Side-chain substitutions in a minibinder for a dogwood MYB domain protein

A protein surface that mixes charged and nonpolar groups poses an awkward chemical problem. A partner must cover the hydrocarbon without stranding a charge away from water, and must do so while keeping its own fold. Here the surface is a largely helical site on the L10-interacting MYB domain-containing protein-like sequence from Cornus florida, possibly one domain of the full protein. The partner is an 86-residue minibinder with four helices.

Target sequence: MASQIADVEESALWSTQLERCFVDIMVEEVNKGNMPSGIFTSKCWKKIAEEFKNKTNHAYNVKQLKAKFNRLRTKHCEFSTLLNETTGFGWDAETNTVTADEETWQTYLRAHPNAKCFRKKGCENYKILGVLFNMSTATGQLHYASTQDPPNIDKE

Starting binder sequence: SDELDEEIDSLIEAEAERIMRVLEDGDLEDRIDYFFEFFKKNDIELNEKTFALFKKNVSERMYEEFGVSVKLVAEVVDKFKERAKQ

Backbone model:
């Protein structure tokens, strides 16, 4: 009993372990071909939710899992955008963190205030998230070409 | 009154996803800074009544929509309140 309450409070939010587990489950479904248009069906979401509960003992409902999926997509897109804005940013692909001087950050954050979180840490699971979010860019509906290098990112 | 409670709840609803991102990705200082900006941009006066209503409504909504611990969010709001008294 006490450990269940403590798990929720100690994880506070999505822990690194919970996030990785969720991402791994979703990538397995992608590898099975269950995300051909960039979305999971309702039937697939129910399977994802059940497997997540079985592996983690966290019973997020489908709505909460969809919300997390959308936050991951947004974060991946924001980090991809940061990497595409290449003047003055260094990227450490091993840690998925970026470096820049203060002037570069101030200029970028005026236009992209939500990227502030990337100053302290990178985008966890960035490459793996590409499996989820880069596959559907062939239609252009998901704002990415991240399986391909974005135009002009670090190439020039 | 019930009208202020509903107003604060509606403002929280409008920014629920942003609040969640700040809670998830930010440290304590980022969260507190965001809550100050939230009160400021929405013209919410900082007092015991508005802190209590904000605490109740934000913790309930974060739990309902995102599954976040009510206690954790309430503790963050308590730290925001402590900072506001300084």
């Amino acid at each position: 009993m006490a450990s269940q309450i403590a798990d929720v409070e100690e994880s506070a939010l999505w822990s690194t372990q919970l996030e990785r587990c969720f991402v791994d489950i979703m990538v397995e479904e992608v590898n099975k071909g269950n995300m051909p248009s960039g979305i999971f069906t309702s039937k697939c979401w129910k399977k994802i939710a059940e497997e997540f509960k079985n592996k983690t003992n966290h019973a997020y409902n489908v709505k909460q899992l969809k919300a997390k999926f959308n936050r991951l997509r947004t974060k991946h897109c924001e980090f991809s955008t940061l990497l595409n804005e290449t003047t003055g940013f260094g990227w450490d692909a091993e840690t998925n963190t970026v470096t820049a001087d203060e002037e570069t950050w101030q200029t970028y954050l005026r236009a992209h205030p939500n990227a502030k979180c990337f100053r302290k840490k990178g985008c966890e699971n960035y490459k793996i998230l590409g499996v989820l979010f880069n596959m559907s860019t062939a239609t252009g509906q998901l704002h990415y070409a991240s399986t391909q290098d974005p135009p002009n990112i670090d190439k020039e | 009154s019930d009208e202020l409670d509903e107003e604060i709840d509606s403002l929280i609803e409008a920014e629920a996803e942003r609040i969640m991102r700040v809670l998830e990705d930010g440290d304590l200082e980022d969260r507190i800074d965001y809550f100050f900006e939230f009160f400021k941009k929405n013209d919410i006066e900082l007092n015991e009544k508005t802190f209590a209503l904000f605490k109740k409504n934000v913790s309930e909504r974060m739990y309902e929509e995102f599954g976040v611990s009510v206690k954790l969010v309430a503790e963050v709001v308590d730290k925001f309140k402590e900072r506001a008294k300084q």

Every structure and every judgment about binding that follows is a computed prediction, not a measurement.

In the starting model, binder helix 1 forms salt bridges from R21 to target E78, from E24 to target K68 and R71, and from D25 to target K75. Binder D27 and D30 pair with target lysines farther along, while the end of helix 3 and the following loop meet target Q64, A67 and L13. Each variant is made from, and compared with, the best design so far, called the template. All substitutions are in the binder.

Variant 1. K71L, L72F and K79V together are predicted to be helpful. All lie in helix 4, where K71 and L72 only graze target E9 and K79 has no steady partner. Now L71 rests against target V8, V79 against target I5, and the F72 ring spreads across target V8, E9, A12 and L13. Binder R31 also gains a salt bridge to target E9, and binder S69 meets target A12. Covering this nonpolar stretch probably accounts for the gain, although no single substitution can be credited. This variant becomes the template.

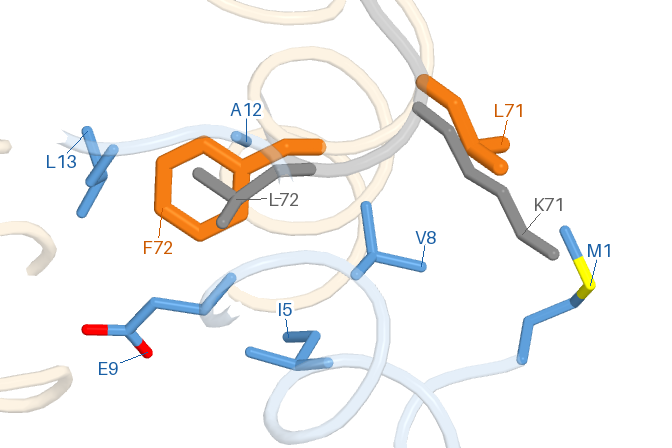
L72F and K71L near target I5, V8, E9, A12 and L13, with old side chains in gray, new ones in orange and target residues in blue. In every panel, a dashed line is a polar contact in that particular model; the discussion ignores those that don't recur across predictions.

Variant 2. With R21H, E24I and G67Y, predicted binding is sharply reduced, and the binder can no longer be placed reliably. In the template, R21 pairs with target E78 and hydrogen-bonds to the backbone of target N114, while E24 pairs with target K68 and R71. Histidine is shorter than arginine and mostly neutral, and isoleucine has no charge, so lost ion pairs are a plausible cause. Tyrosine also adds bulk at a loop glycine close to target A12, Y60 and Q64. The template stands.

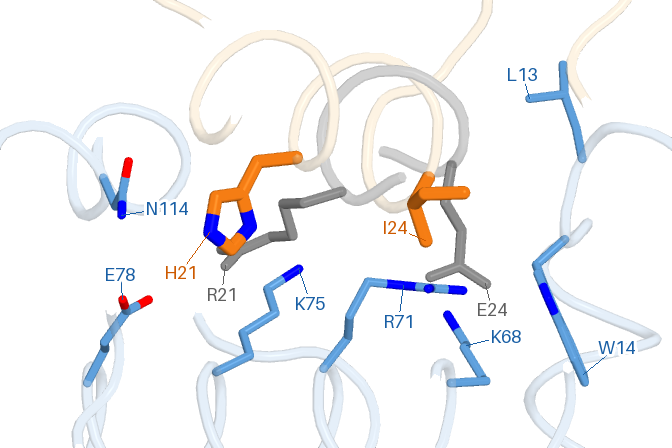
E24I and R21H with target K68, R71, K75, E78 and N114.

Variant 3. The pair L23A and E65A is expected to hurt badly, leaving no trustworthy model of the complex. L23 in helix 1 only brushes target L13, and E65 in helix 3 lies at the fringe of target K63, Q64 and A67. Such slight contacts do not explain the result, and neither substitution is kept.

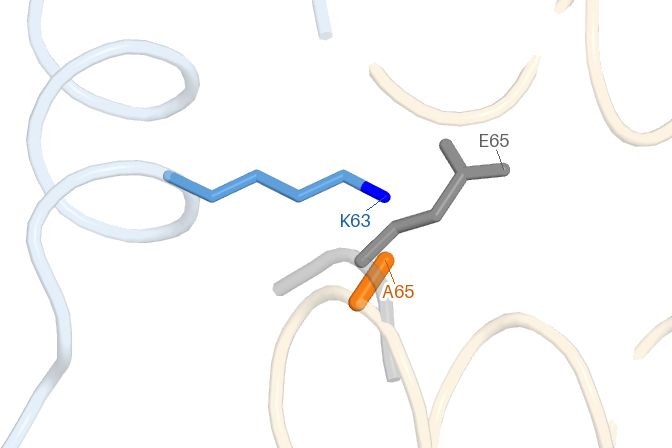
E65A beside target K63.

Variant 4. Combining R18Y and E24A in helix 1 is predicted to be very harmful, and the binding arrangement becomes uncertain. The template uses R18 to hydrogen-bond to target N114 and E24 to pair with target K68 and R71. Alanine cannot answer those positive charges. Suspicion again falls on the loss of E24, though tyrosine may share the blame. The template is retained.

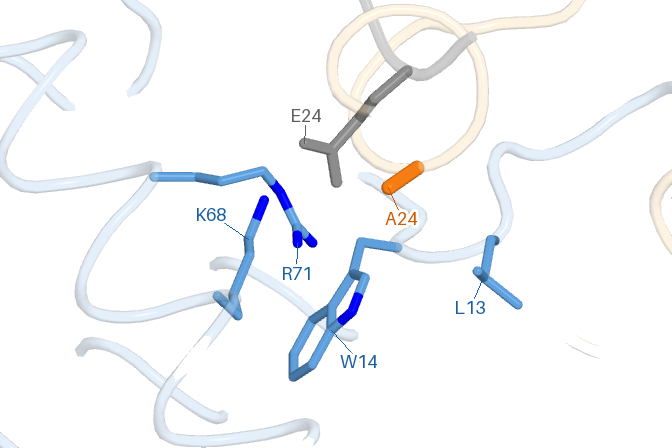
E24A with target L13, W14, K68 and R71.

Variant 5. G67D with E75R greatly reduces predicted binding. Both old residues make only marginal contact, and both new ones find partners: loop residue D67 hydrogen-bonds to target Q64, and R75 in helix 4 pairs with target E9. However, the binder shifts, separating its D30 from target K116, R31 from target E9, and F66 from target A67. The new polar contacts seem to come at the expense of established ones, and the variant is set aside.

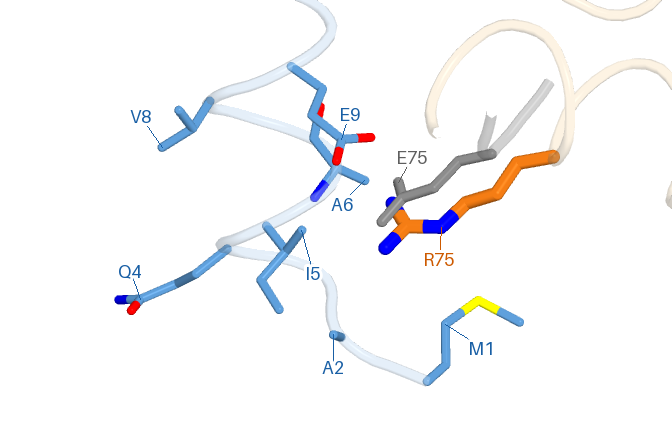
E75R with target Q4, I5, V8 and E9.

Variant 6. D25A and F72I are expected to hurt severely, and no dependable complex emerges. Alanine removes the charge that pairs with target K75. Isoleucine remains nonpolar, but is smaller and branched near the backbone, so it may not cover target V8, E9, A12 and L13 as the phenyl ring does. Either change could be responsible, and neither is carried forward.

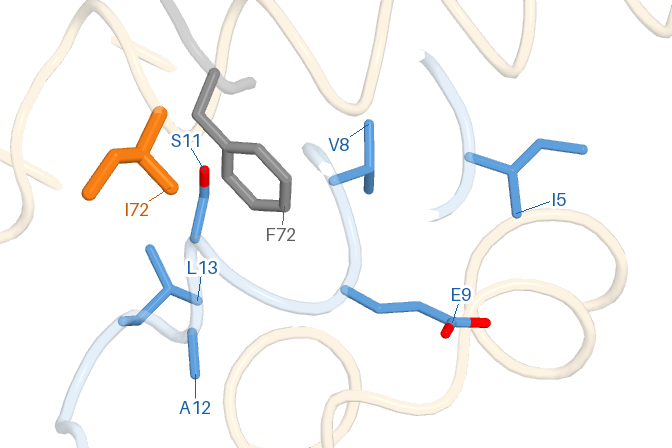
F72I with target V8, E9, A12 and L13.

Variant 7. For G67S with E75F, predicted binding falls far below that of the template. S67 improves on glycine's faint contacts, touching target Y60 and hydrogen-bonding to target Q64. F75 finds no steady partner, although glutamate here lies at the edge of target Q4, I5 and V8. Binder F66 gains contact with target R71, while binder S69 leaves target A12. These exchanges do not clearly explain so large a loss, but glycine can adopt backbone angles that are costly for both serine and aspartate, and the loop may need that freedom. The template stays.

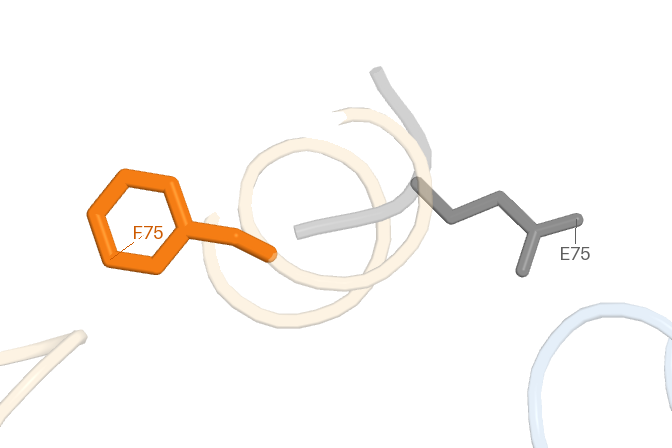
E75F, with the old binder laid onto the new pose and no target residue near enough to draw.

Variant 8. The set L23A, V68I and L71Y is predicted to be strongly harmful, with no credible placement of the binder. In the template, loop residue V68 lies against target L13 and L71 against target V8, so larger side chains might crowd these contacts. L23, only marginally in contact with target L13, is also shortened as in variant 3. The causes cannot be separated, and the set is dropped.

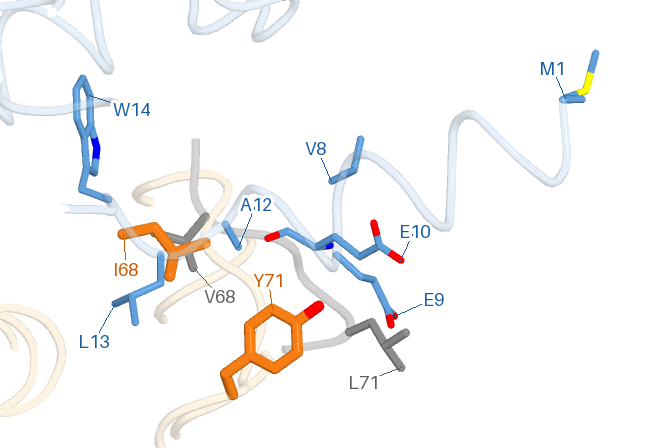
V68I and L71Y with target V8, A12, L13 and W14.

Variant 9. E75L alone improves predicted binding. Where glutamate merely skirts target Q4, I5 and V8, leucine settles against Q4 and I5. It presumably extends the nonpolar face of helix 4 and avoids holding a charge beside hydrocarbon. Phenylalanine makes no steady contact here in variant 7, so shape may matter as well, although that variant also alters the loop. E75L joins the template.

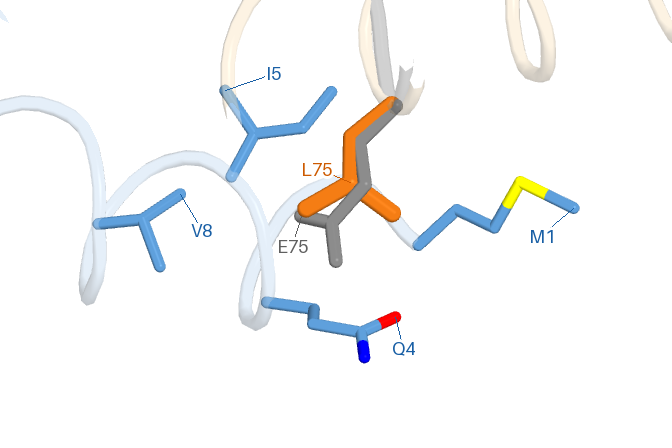
E75L with target M1, Q4, I5 and V8.

Variant 10. S59A is predicted to be harmless, with binding essentially unchanged. Neither side chain at this helix 3 position holds a contact with the target. Elsewhere, binder L75 gains contact with target V8 as F72 loses it, and binder D30 loses its salt bridge to target K120. With no net advantage, the template keeps serine.

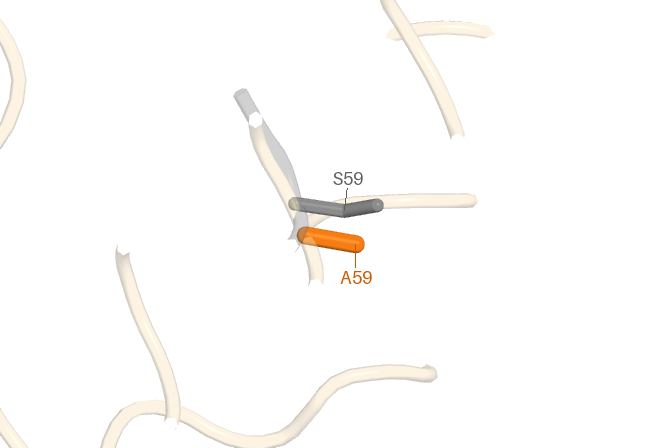
S59A, with no target residue near enough to draw.

Variant 11. Introducing M20L, R21W and E82Y is expected to hurt greatly, and the modelled complex becomes unreliable. In the template, M20 lies along target R71, R21 pairs with target E78, and E82 in helix 4 touches target M1. Tryptophan, like the histidine of variant 2, is a poor stand-in for arginine's charge, but the accompanying changes leave that explanation unproven. None is adopted.

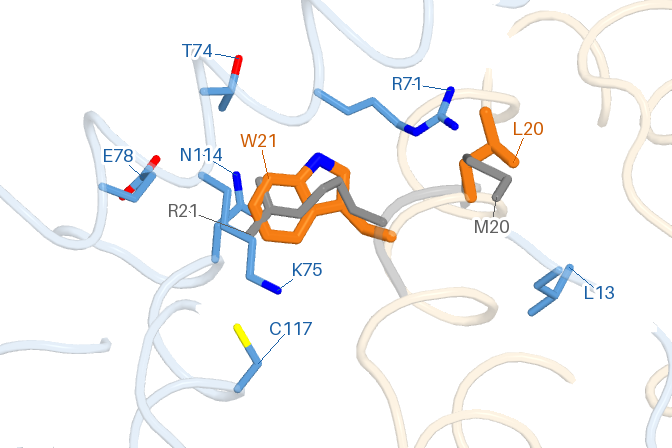
R21W and M20L with target R71, K75, E78 and N114.

Variant 12. Predicted binding is improved by D43P with E64D. Loop position 43 has no steady target contact before or after, though proline may stiffen the loop. At the end of helix 3, D64 keeps the backbone hydrogen bond to target Q64 and adds a salt bridge to target K63, while binder R18 loses its hydrogen bond to target N114. The shorter acid may position its charge better, but the two substitutions are not tested apart. Both enter the template.

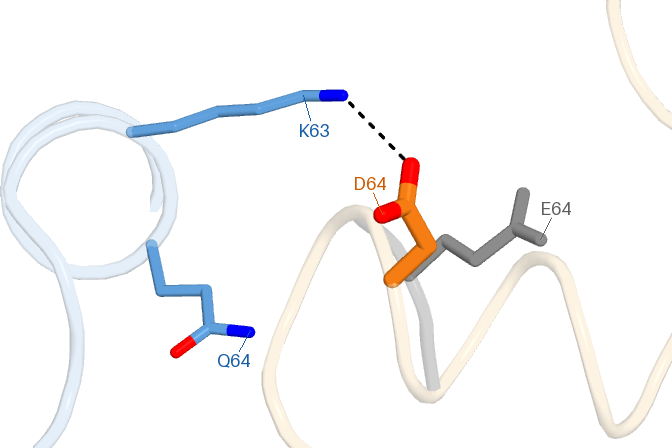
E64D with target K63 and Q64.

Variant 13. R31F with F66M is predicted to be highly harmful. In helix 2, F31 loses the arginine's salt bridge to target E9 and makes no steady contact in return. In helix 3, M66 lies against target R71, whereas phenylalanine covers target A67. Binder F72 also loses contact with target A12. The combined loss of charge pairing and ring contacts is a likely cause, and the template is kept.

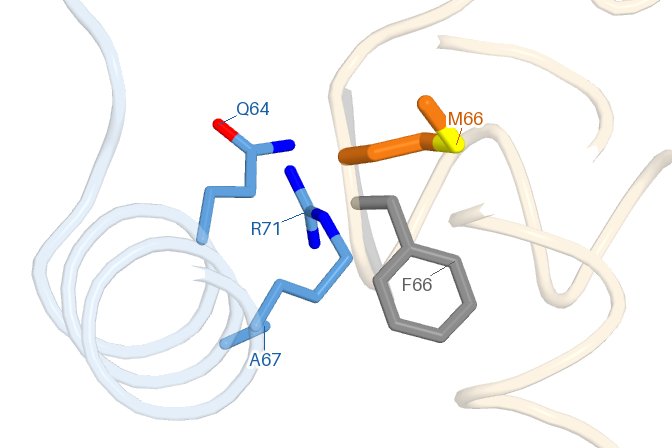
F66M with target Q64, A67 and R71.

Variant 14. E24K and F72W reduce predicted binding drastically, leaving the binder's position in doubt. Lysine puts a positive charge where glutamate pairs with target K68 and R71, which should turn attraction into repulsion. Tryptophan may be too large for the place F72 occupies against target I5, V8, E9, A12 and L13. Either would be a reasonable explanation, and both are discarded.

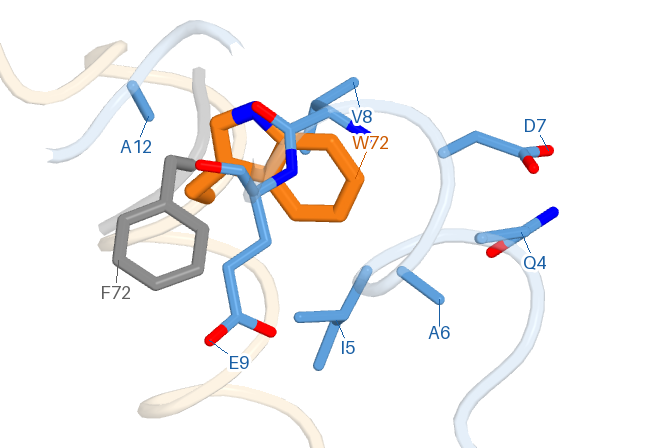
F72W near target I5, V8, E9 and A12, with the variant laid onto the earlier design's pose.

Variant 15. The single substitution E17K is expected to hurt considerably. E17 in helix 1 sits near the like charge of target D149, so a reversal might seem attractive, but lysine forms no steady contact. The contacts do not explain the loss. One possibility is that added positive charge suits neither the neighbouring binder arginines nor the basic residues of the target. Glutamate remains.

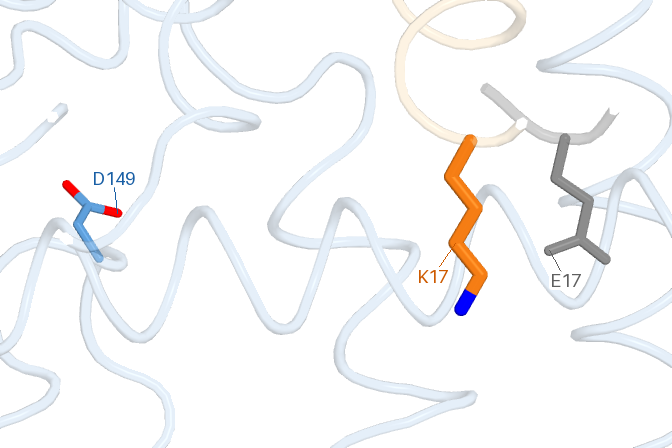
E17K near target D149.

Variant 16. With D25Y alone, predicted binding is much reduced. Tyrosine still lies against target K75 but cannot form aspartate's salt bridge. Together with the alanine of variant 6, this suggests that the position needs negative charge, and that contact alone is insufficient. The template keeps D25.

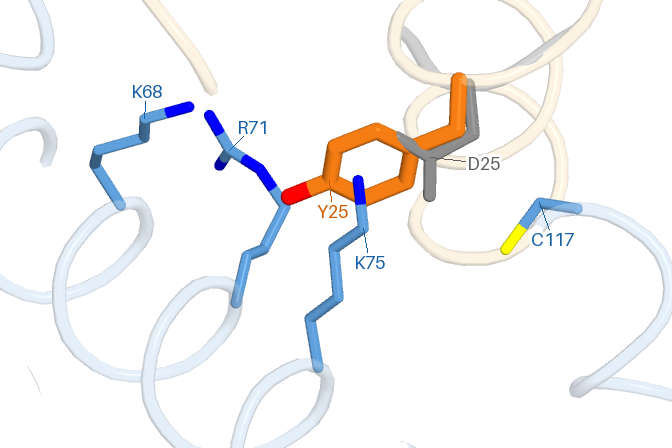
D25Y with target K68, R71, K75 and C117.

Variant 17. D64E and E65F are predicted to be very harmful, and no convincing complex is obtained. The first reverses a change that brought a salt bridge to target K63. The second replaces an acid at the margin of target K63, Q64 and A67 with a ring. Earlier templates tolerate E64, so the loss of E65, shared with variant 3, is the stronger suspect. The template is unaltered.

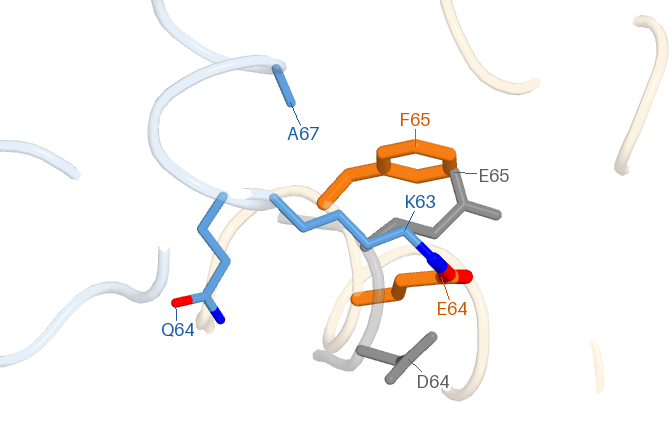
E65F and D64E with target K63, Q64 and A67.

Variant 18. L23K by itself is expected to hurt severely, and the binder has no reliable position on the target. The leucine's faint contact with target L13 hardly explains this. Since both variants containing L23A also fare poorly, L23 may support the binder's fold or a nonpolar environment that neither alanine nor lysine can maintain. Leucine is retained.

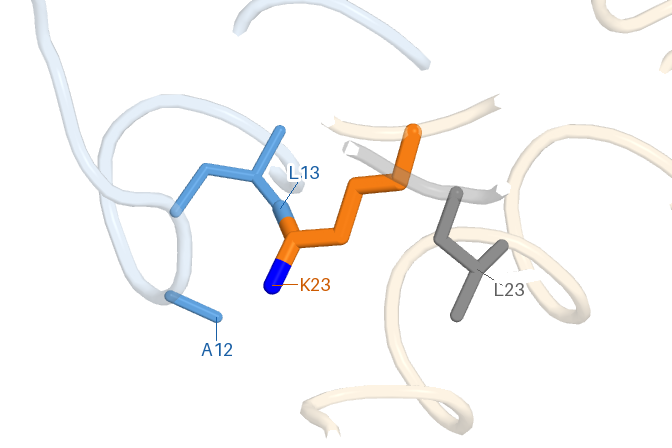
L23K near target A12 and L13.

The best design overall is variant 12, which carries D43P, E64D, K71L, L72F, E75L and K79V. It is predicted to bind far better than the starting design, and its interface is modelled with confidence.

Final binder sequence: SDELDEEIDSLIEAEAERIMRVLEDGDLEDRIDYFFEFFKKNPIELNEKTFALFKKNVSERMYDEFGVSVLFVALVVDVFKERAKQ

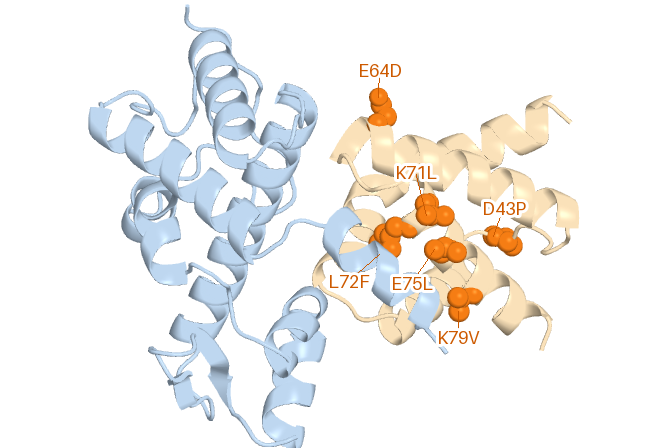
The whole final complex, with the target in pale blue, the binder in pale orange and side chains that differ from the start as orange spheres.

The predictions favor a binder that meets this target with two kinds of chemistry. The target's N-terminal helix calls for nonpolar cover: phenylalanine at binder position 72 across target I5, V8, E9, A12 and L13, leucine at 75 against target Q4 and I5, and L28, V76 and V79 around target I5. Binder V68 covers target L13, while F66 and M20 lie against target A67 and R71.

The charged surface calls for matching ion pairs. The favored design places acids at binder position 24 for target K68 and R71, at 25 for K75, at 27 and 30 for the K116 and K120 region, and at 64, as aspartate, for K63. Arginines at binder positions 21 and 31 answer target E78 and E9. Among these pairs, only D25 is tested by a single substitution.

The predictions argue against removing those charges, putting lysine at 17 or 23, or assuming that a larger ring or an extra hydrogen bond will help. Less directly, they favor keeping F72, E65 and G67, which are replaced only in combination with other changes. A residue with little target contact is not necessarily free to change.